A phenylalanine flanked by two leucines marks one loop of the binding site on this target, a phage associated protein from bacteria. The site also takes in a glutamate-rich helix and a strand near the C-terminus.

Target sequence: MMIKNLKLENSVATGNIELSCKNRIEYVDIIFDDESNNIENVLKIQPIIHKVEKFFKDFDIDKLLLMIAKEVNEACYEQSDYQPKESDNIKLADNLQIVNIYAYLTDMVITFYSPLFLPDMNISCQIIYRNKEVENLEIYDK

The starting design was a 64-residue minibinder: RLRIRIRKDARGNGPHAEATLADGSPVPAVFRPPDDAEPDIRRILLYDMDGNLFEDRRFRAQPP

Predicted structure:
């Protein structure tokens, strides 16, 4: 069971998820927050827990980091004379930390941080469980 | 506060980066690779729709 330390405070359920990257273990805060902020007990989040755990069991987290890095570099350099190399994508992916996850029934929002490349900003994306697509990729001031 | 969205256009071109101004208007956002003279400085450049640079955001990278 990857998700631990479940607690309910002020109608917000939280926990921690242990994620194994190739060269490190990440301990990441996970928040189970429906938009109504009306979680009555921890049992209401069990379907969400199952979907998050299944996603990370089925999907290589290192591949996710590289996908995010490629999208960020390609978009951000698109209007410049510079063409990102695969080494640029690998460097960014290796520097991404997972900050937190907001988990919902059909999707989750994952926040990343790159202290080396984007020290004042966060990167977030939406992951749709069913088709494992990355959507709504954003970079924003902390 | 700066927010940059990464999008594909209707023809599937992209992804490209768009910043949103205070009035909600989208503009391109462009990263620059580090200069050899300042290898720890990262830059995001914002250009208006006429191609004029109007913001140059500089950050100092933090070692891991």
């Amino acid at each position: 069971m990857m998700i631990k330390n479940l607690k309910l405070e002020n109608s917000v359920a939280t926990g921690n998820i242990e994620l194994s990257c190739k060269n490190r273990i990440e301990y990441v805060d996970i928040i189970f927050d429906d938009e109504s902020n009306n979680i009555e007990n921890v049992l209401k989040i069990q379907p969400i827990i199952h979907k998050v755990e299944k996603f990370f069991k089925d999907f290589d987290i290192d591949k996710l980091l590289l996908m995010i890095a490629k999208e960020v570099n390609e978009a951000c350099y698109e209007q410049s004379d510079y063409q990102p190399k695969e080494s640029d994508n690998i460097k960014l992916a290796d520097n991404l930390q997972i900050v937190n996850i907001y988990a919902y029934l059909t999707d989750m929002v994952i926040t990343f941080y790159s202290p080396l490349f984007l020290p004042d900003m966060n990167i977030s994306c939406q992951i749709i469980y069913r088709n494992k697509e990355v959507e709504n990729l954003e970079i924003y001031d902390k | 506060r700066l927010r940059i969205r990464i999008r594909k256009d209707a023809r599937g071109n992209g992804p490209h980066a768009e910043a949103t101004l205070a009035d909600g208007s989208p503009v391109p956002a462009v990263f620059r690779p580090p200069d050899d003279a300042e290898p720890d400085i990262r830059r995001i450049l914002l250009y208006d729709m006429d191609g004029n640079l109007f913001e140059d955001r500089r950050f100092r990278a933090q070692p891991p």

All structures and binding effects described here were computed, not measured in experiments. Residues numbered up to 64 belong to the binder, and higher numbers to the target.

## Round 1: Arg32Leu

Arg32Leu greatly improved predicted binding over the starting design. This loop arginine had only grazed the target's Tyr77, Ser80 and Asp81, and leucine merely brushed Tyr77, so direct contacts did not explain the gain. Elsewhere, binder Arg42 acquired a hydrogen bond to the Leu116 backbone. Leu32 was kept.

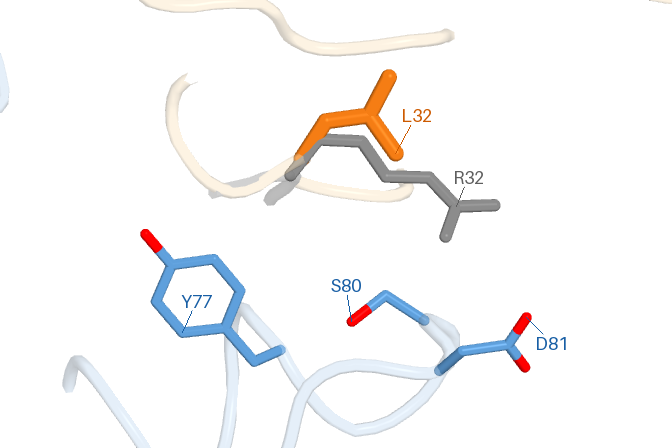
Arg32Leu, with the old side chain gray, the new one orange, and target Tyr77, Ser80 and Asp81 blue. The close-ups each come from a single predicted structure, whose polar contacts are dashed; some don't hold up in repeat predictions, and the text doesn't count them.

## Round 2: Phe31Val and Arg42Phe

Phe31Val with Arg42Phe scored far below the best design so far. Phe31, in strand 3, had rested against Cys76, Tyr77 and Leu118, while Arg42, in strand 4, had engaged Leu116 and Phe117. The variant could not be placed reliably on the target, perhaps because both anchors were disturbed at once.

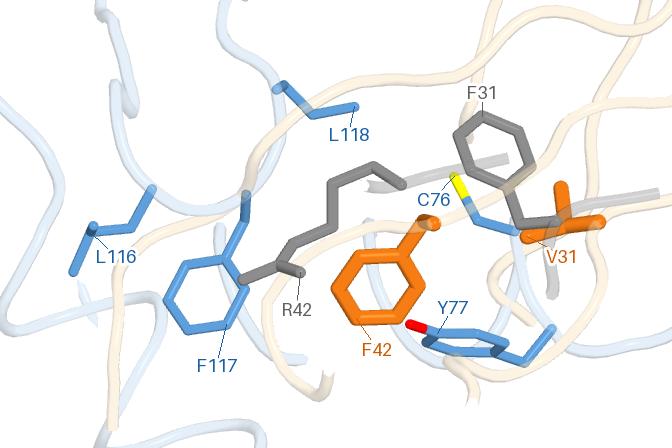
Phe31Val and Arg42Phe, overlaid on the earlier pose, with target Cys76, Tyr77, Leu116, Phe117 and Leu118.

## Round 3: Lys8Arg and Pro28Arg

Together, Lys8Arg and Pro28Arg were predicted to be beneficial. Neither original residue had a consistent target partner. Arg8, in a loop, formed salt bridges with Glu71 and Glu74, and Arg28, in strand 3, reached Gln79. Long, positive side chains plausibly suited the acidic helix and its surroundings, though their separate shares were unknown. Both were carried forward.

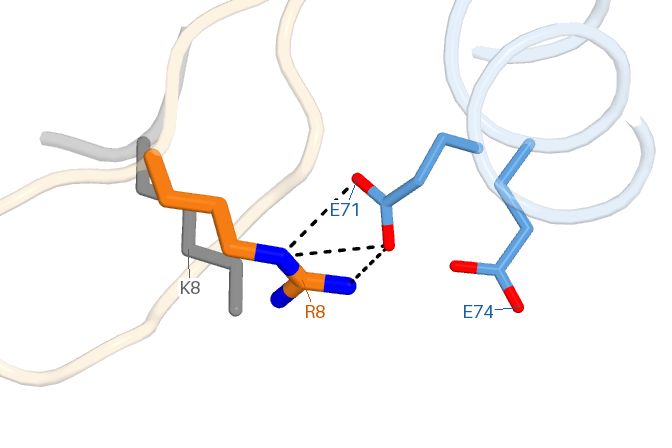
Lys8Arg with target Glu71 and Glu74.

## Round 4: Arg5Thr

Predicted binding was reduced by Arg5Thr. The arginine in strand 1 had lain along Glu138. Threonine hydrogen-bonded to that glutamate instead, and binder Pro15 lost contact with Glu71. A short, neutral side chain was probably a poorer partner for the acid.

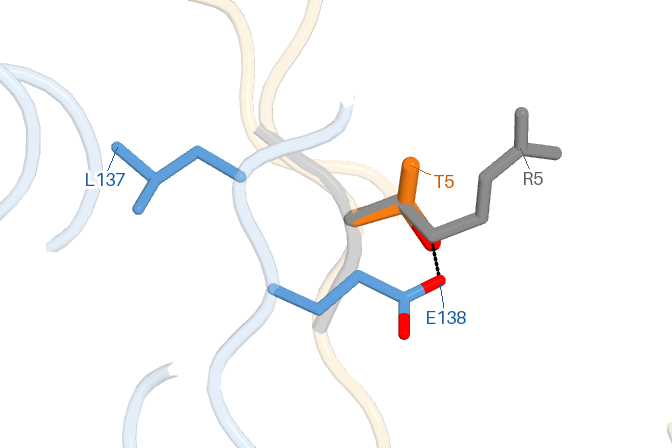
Arg5Thr with target Leu137 and Glu138.

## Round 5: Pro64Leu

Pro64Leu was predicted to be neutral. The terminal proline had skimmed Asn95, Gln97 and Pro115, and leucine settled against Pro115. Extra contact at a presumably mobile chain end seemed to count for little, and Pro64 stayed.

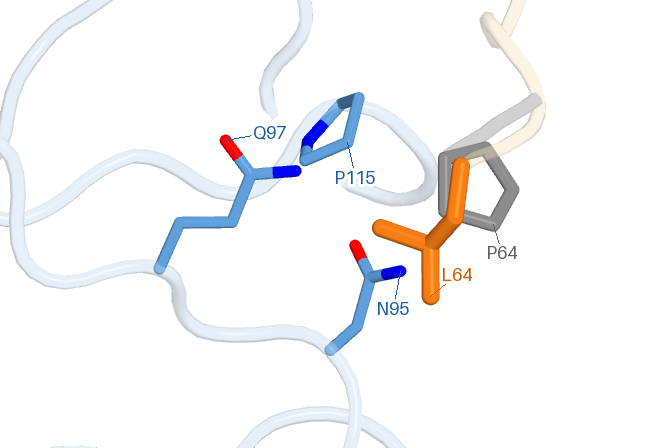
Pro64Leu with target Asn95, Gln97 and Pro115.

## Round 6: Ala17Gly and Phe31Pro

With Ala17Gly and Phe31Pro, the modelled interface deteriorated sharply. In strand 2, glycine gave up alanine's packing against Ala75 and its backbone hydrogen bond to Glu78. Pro31 still met Cys76 and Tyr77 but no longer reached Leu118. Glycine and proline also tend to destabilize strands, so either could have contributed.

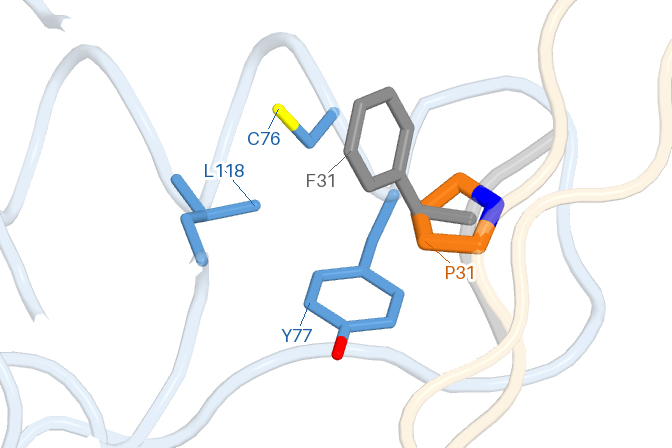
Phe31Pro with target Cys76, Tyr77 and Leu118.

## Round 7: Arg1Gly and Ile6Pro

Arg1Gly plus Ile6Pro was predicted to impair binding. Gly1 lost the arginine's hydrogen bonds to the backbone of Asp141 and Lys142. Pro6, in strand 1, still touched Ala75 and Leu137 but released Val72 and Ile139. Lacking an amide hydrogen, it also lost the backbone bond to Leu137, which likely loosened the pairing of binder and target strands.

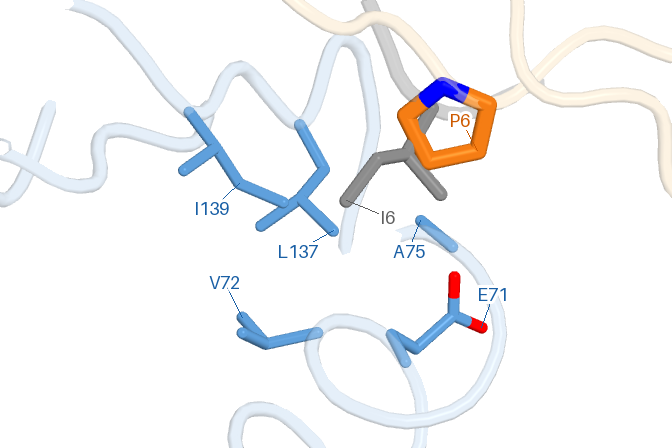
Ile6Pro with target Val72, Ala75, Leu137 and Ile139.

## Round 8: Pro15His and Arg42Met

The combination of Pro15His and Arg42Met was predicted to be strongly deleterious. The loop proline had spanned Glu71, Glu74 and Ala75, whereas histidine engaged only Glu71, adding a hydrogen bond there. Methionine could not reproduce arginine's bond to the Leu116 backbone and hardly reached Phe117. Binder Phe31 also parted from Leu118.

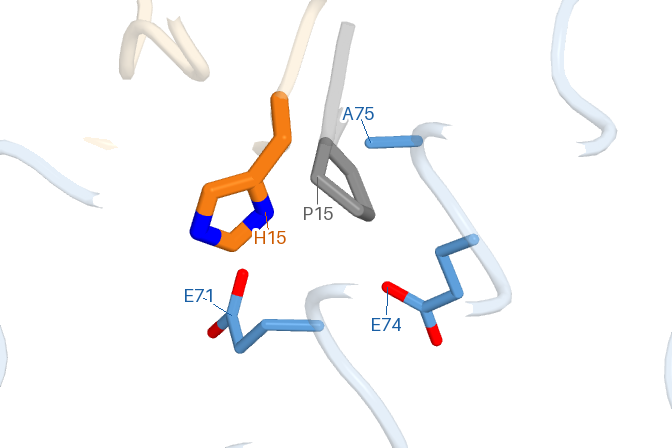
Pro15His with target Glu71, Glu74 and Ala75.

## Round 9: Ile4Val and Ala61Gly

Ile4Val and Ala61Gly left predicted binding essentially unchanged. Val4, in strand 1, preserved the backbone hydrogen bond with Ile139 but lost the side-chain contact, and loop residue Gly61 largely let go of Leu116. Those small nonpolar contacts appeared dispensable. Neither mutation was adopted.

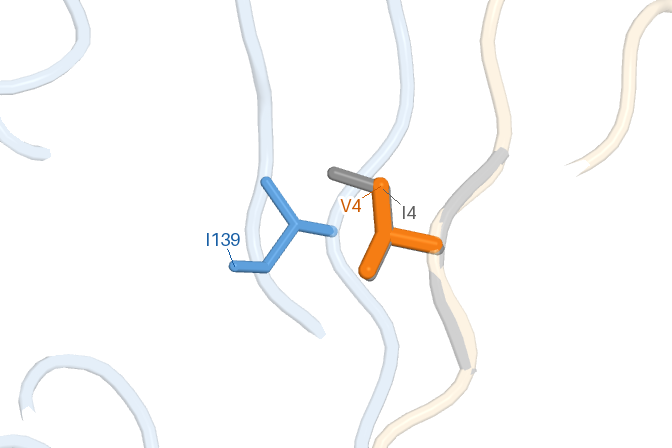
Ile4Val with target Ile139.

## Round 10: Ala17Arg and Ala61Leu

The variant carrying Ala17Arg and Ala61Leu scored below the best design so far. Arg17 made salt bridges with Glu74 and Glu78 but lost the backbone bond to Glu78, while Leu61 traded Leu116 for Pro119. Binder Ile6 came away from Val72 and Ile139, suggesting that the added bulk cost more in fit than the charge repaid.

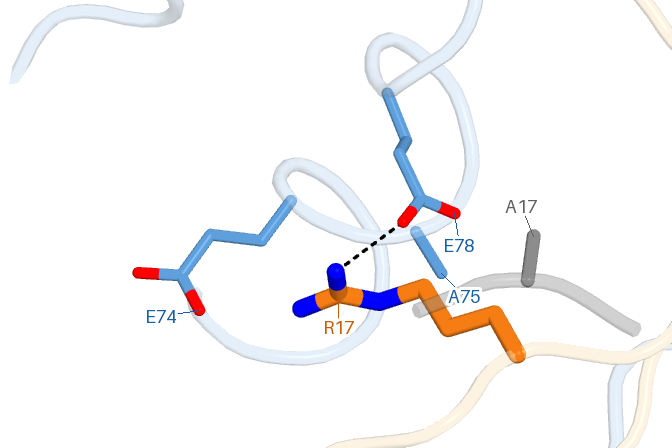
Ala17Arg with target Glu74, Ala75 and Glu78.

## Round 11: Leu2Tyr and Arg42Thr

Predicted binding was greatly reduced by Leu2Tyr with Arg42Thr. Near the N-terminus, tyrosine maintained leucine's contact with Met121 but lost the backbone-to-backbone bond with Asp141. Threonine, probably too short for the target loop, dropped the Leu116 hydrogen bond and scarcely met Phe117. Either loss could have mattered.

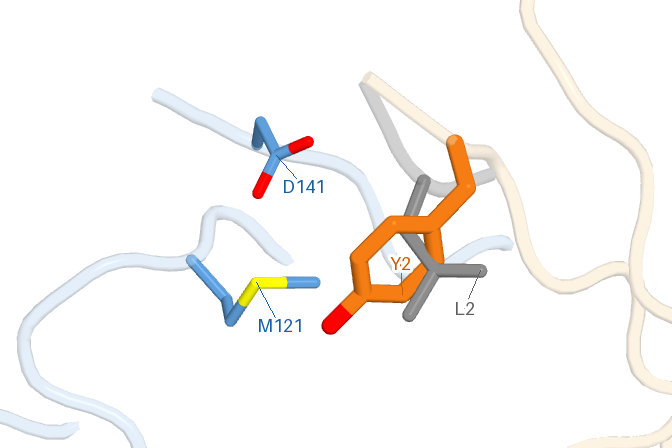
Leu2Tyr with target Met121 and Asp141.

## Round 12: Ile4Tyr and Leu32Tyr

Ile4Tyr and Leu32Tyr were together predicted to impair binding severely. Tyr4 stayed paired with Ile139 and reached Met121, which binder Leu2 then ceased to touch, possibly through crowding. Tyr32, like leucine, only brushed Tyr77, but this position had mattered in round 1 with equally little contact and could not be ruled out.

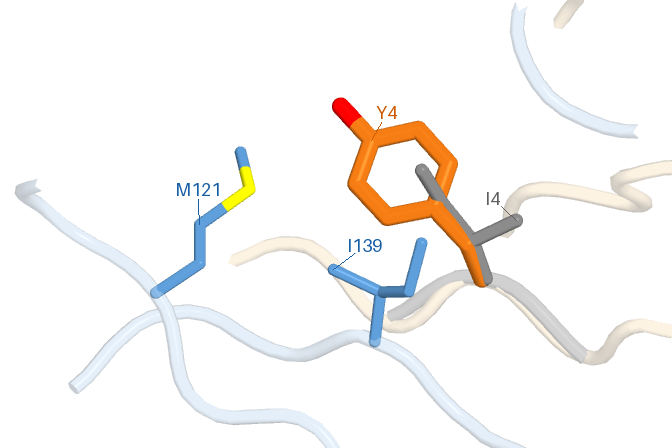
Ile4Tyr with target Met121 and Ile139.

## Round 13: Pro15Lys and Arg42Met

The modelled interface deteriorated with Pro15Lys and Arg42Met. Lysine replaced proline's packing with salt bridges to Glu71 and Glu74, while binder Arg8 lost its own bridge to Glu71, hinting at competition. Met42 again lacked the Leu116 bond. The setback was milder than in round 8, so alongside Met42, lysine seemed to suit the acidic helix better than histidine.

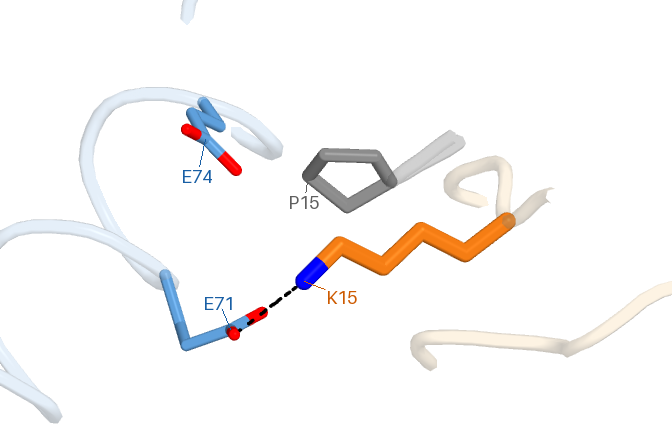
Pro15Lys with target Glu71 and Glu74, the old binder overlaid on the new pose.

## Round 14: Gly14His and Val30Ser

Gly14His paired with Val30Ser was predicted to be deleterious. The loop glycine had grazed Glu74, and histidine found no lasting partner. In strand 3, serine hydrogen-bonded to the Gln79 backbone but lost valine's contact with Ser80. Binder Phe31 gained contacts while Ile6 left Val72 and Ile139, which may have reflected a less favorable seating.

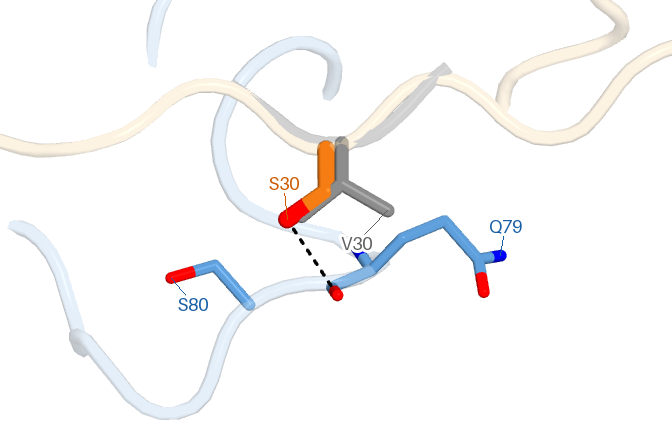
Val30Ser with target Gln79 and Ser80.

## Round 15: His16Leu and Gln62Pro

His16Leu and Gln62Pro together scored far below the best design so far. Leucine in strand 2 could not make histidine's hydrogen bond to Glu78. In the C-terminal loop, proline lost glutamine's hydrogen bond to Tyr113, its backbone bond with Pro115 and its packing against Pro115 and Pro119. Losing polar attachments in two regions plausibly explained the drop.

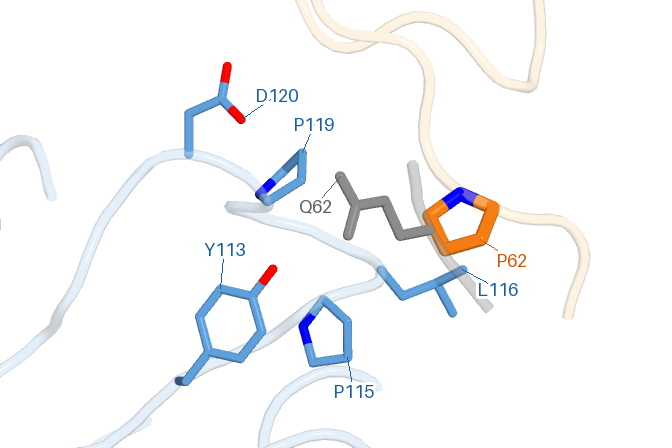
Gln62Pro with target Tyr113, Pro115, Leu116 and Pro119.

## Round 16: Arg1Gly and Phe59Thr

Arg1Gly with Phe59Thr was predicted to improve binding. Gly1 again shed the terminal hydrogen bonds. Thr59, in strand 5, retained phenylalanine's contacts with Pro119 and Asp120 and added a hydrogen bond to Asp120. Binder Arg57 gained a salt bridge to Asp120, and Arg42 reached Pro119. A small hydroxyl side chain may have suited this acidic spot, although neither mutation was tried alone. Both were kept.

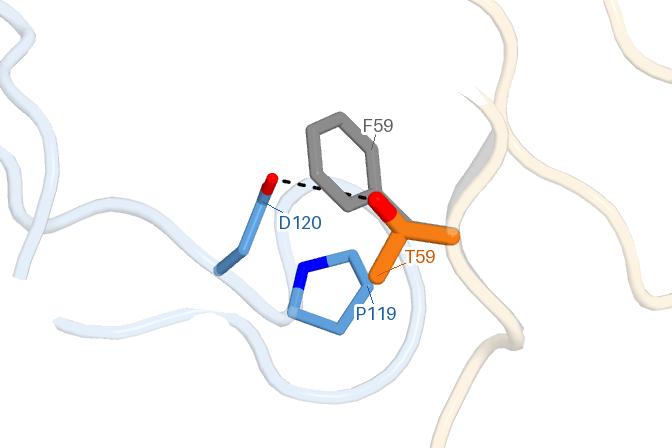
Phe59Thr with target Pro119 and Asp120.

## Round 17: Arg3Tyr and Ile4Trp

Under Arg3Tyr and Ile4Trp, the modelled interface deteriorated steeply. Tyr3 touched Asp141, abandoning arginine's salt bridge to Glu138 and contact with Tyr140. Trp4 took over Met121 and the Asp141 backbone bond from binder Leu2, while Ile6 replaced it opposite Ile139. The strand pairing had slipped by two residues, perhaps to accommodate the rings.

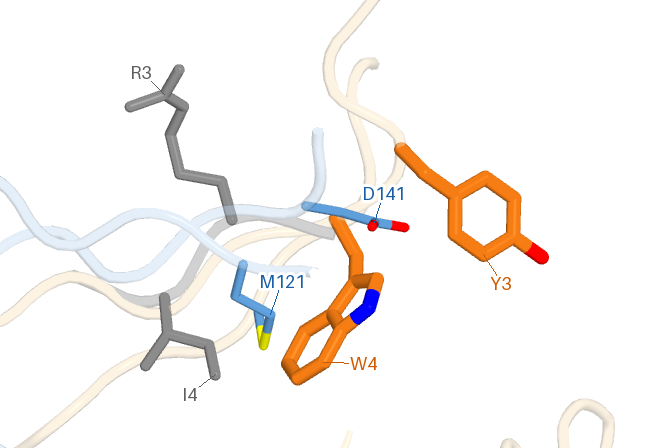
Arg3Tyr and Ile4Trp with target Met121 and Asp141, the old binder overlaid on the new pose.

## Round 18: Arg7Trp

Arg7Trp scored about level with the best design so far. This strand 1 arginine had only skimmed Asn136, and tryptophan made no persistent contact. Some neighboring contacts shifted, including loss of the bridge from binder Arg5 to Glu138, with little net effect. Arg7 stayed.

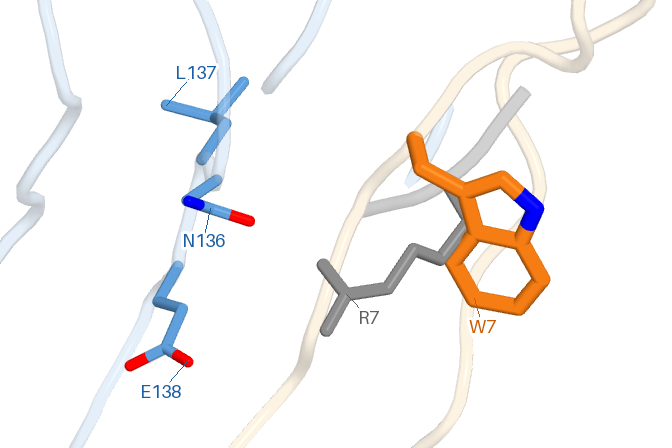
Arg7Trp with target Asn136, Leu137 and Glu138.

## The best design and what the predictions favored

The round 16 design was the best overall, with predicted binding far above the start and a confidently modelled interface. It carried Arg1Gly, Lys8Arg, Pro28Arg, Arg32Leu and Phe59Thr.

Final sequence: GLRIRIRRDARGNGPHAEATLADGSPVRAVFLPPDDAEPDIRRILLYDMDGNLFEDRRTRAQPP

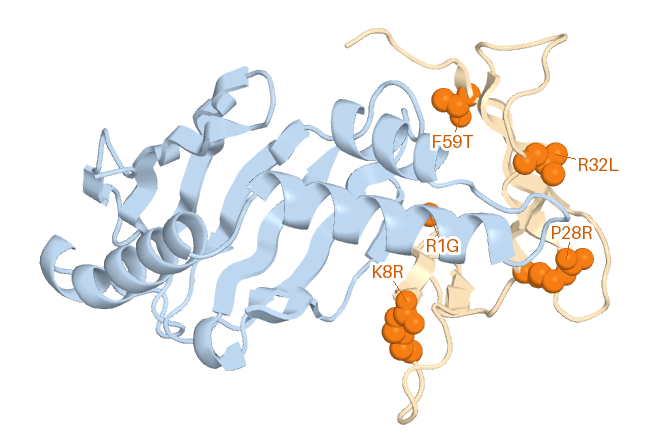
The final complex, with the target pale blue, the binder pale orange and side chains that differ from the start as orange spheres.

The predictions favored a binder strand paired with the target from Leu137 to Asp141, with aliphatic side chains at positions 2, 4 and 6 and arginines at 3 and 5 facing Glu138. Along the acidic helix, they favored arginine at 8, compact Pro15 and Ala17, and a hydrogen-bonding histidine at 16. Arg28 and Val30 covered Gln79, Phe31 linked the helix to Leu118, and leucine was preferred to arginine at 32. At the target loop from Pro115 to Asp120, the favored partners were polar: Arg42, Arg57, Thr59 and Gln62.

Most mutations came in pairs, so individual roles remained inferences. The predictions argued against replacing Arg42 or shrinking Phe31, against aromatic rings at positions 2 to 4, and against proline where the backbone bonded to the target. New salt bridges were also disfavored when they came with lost packing around Ile6.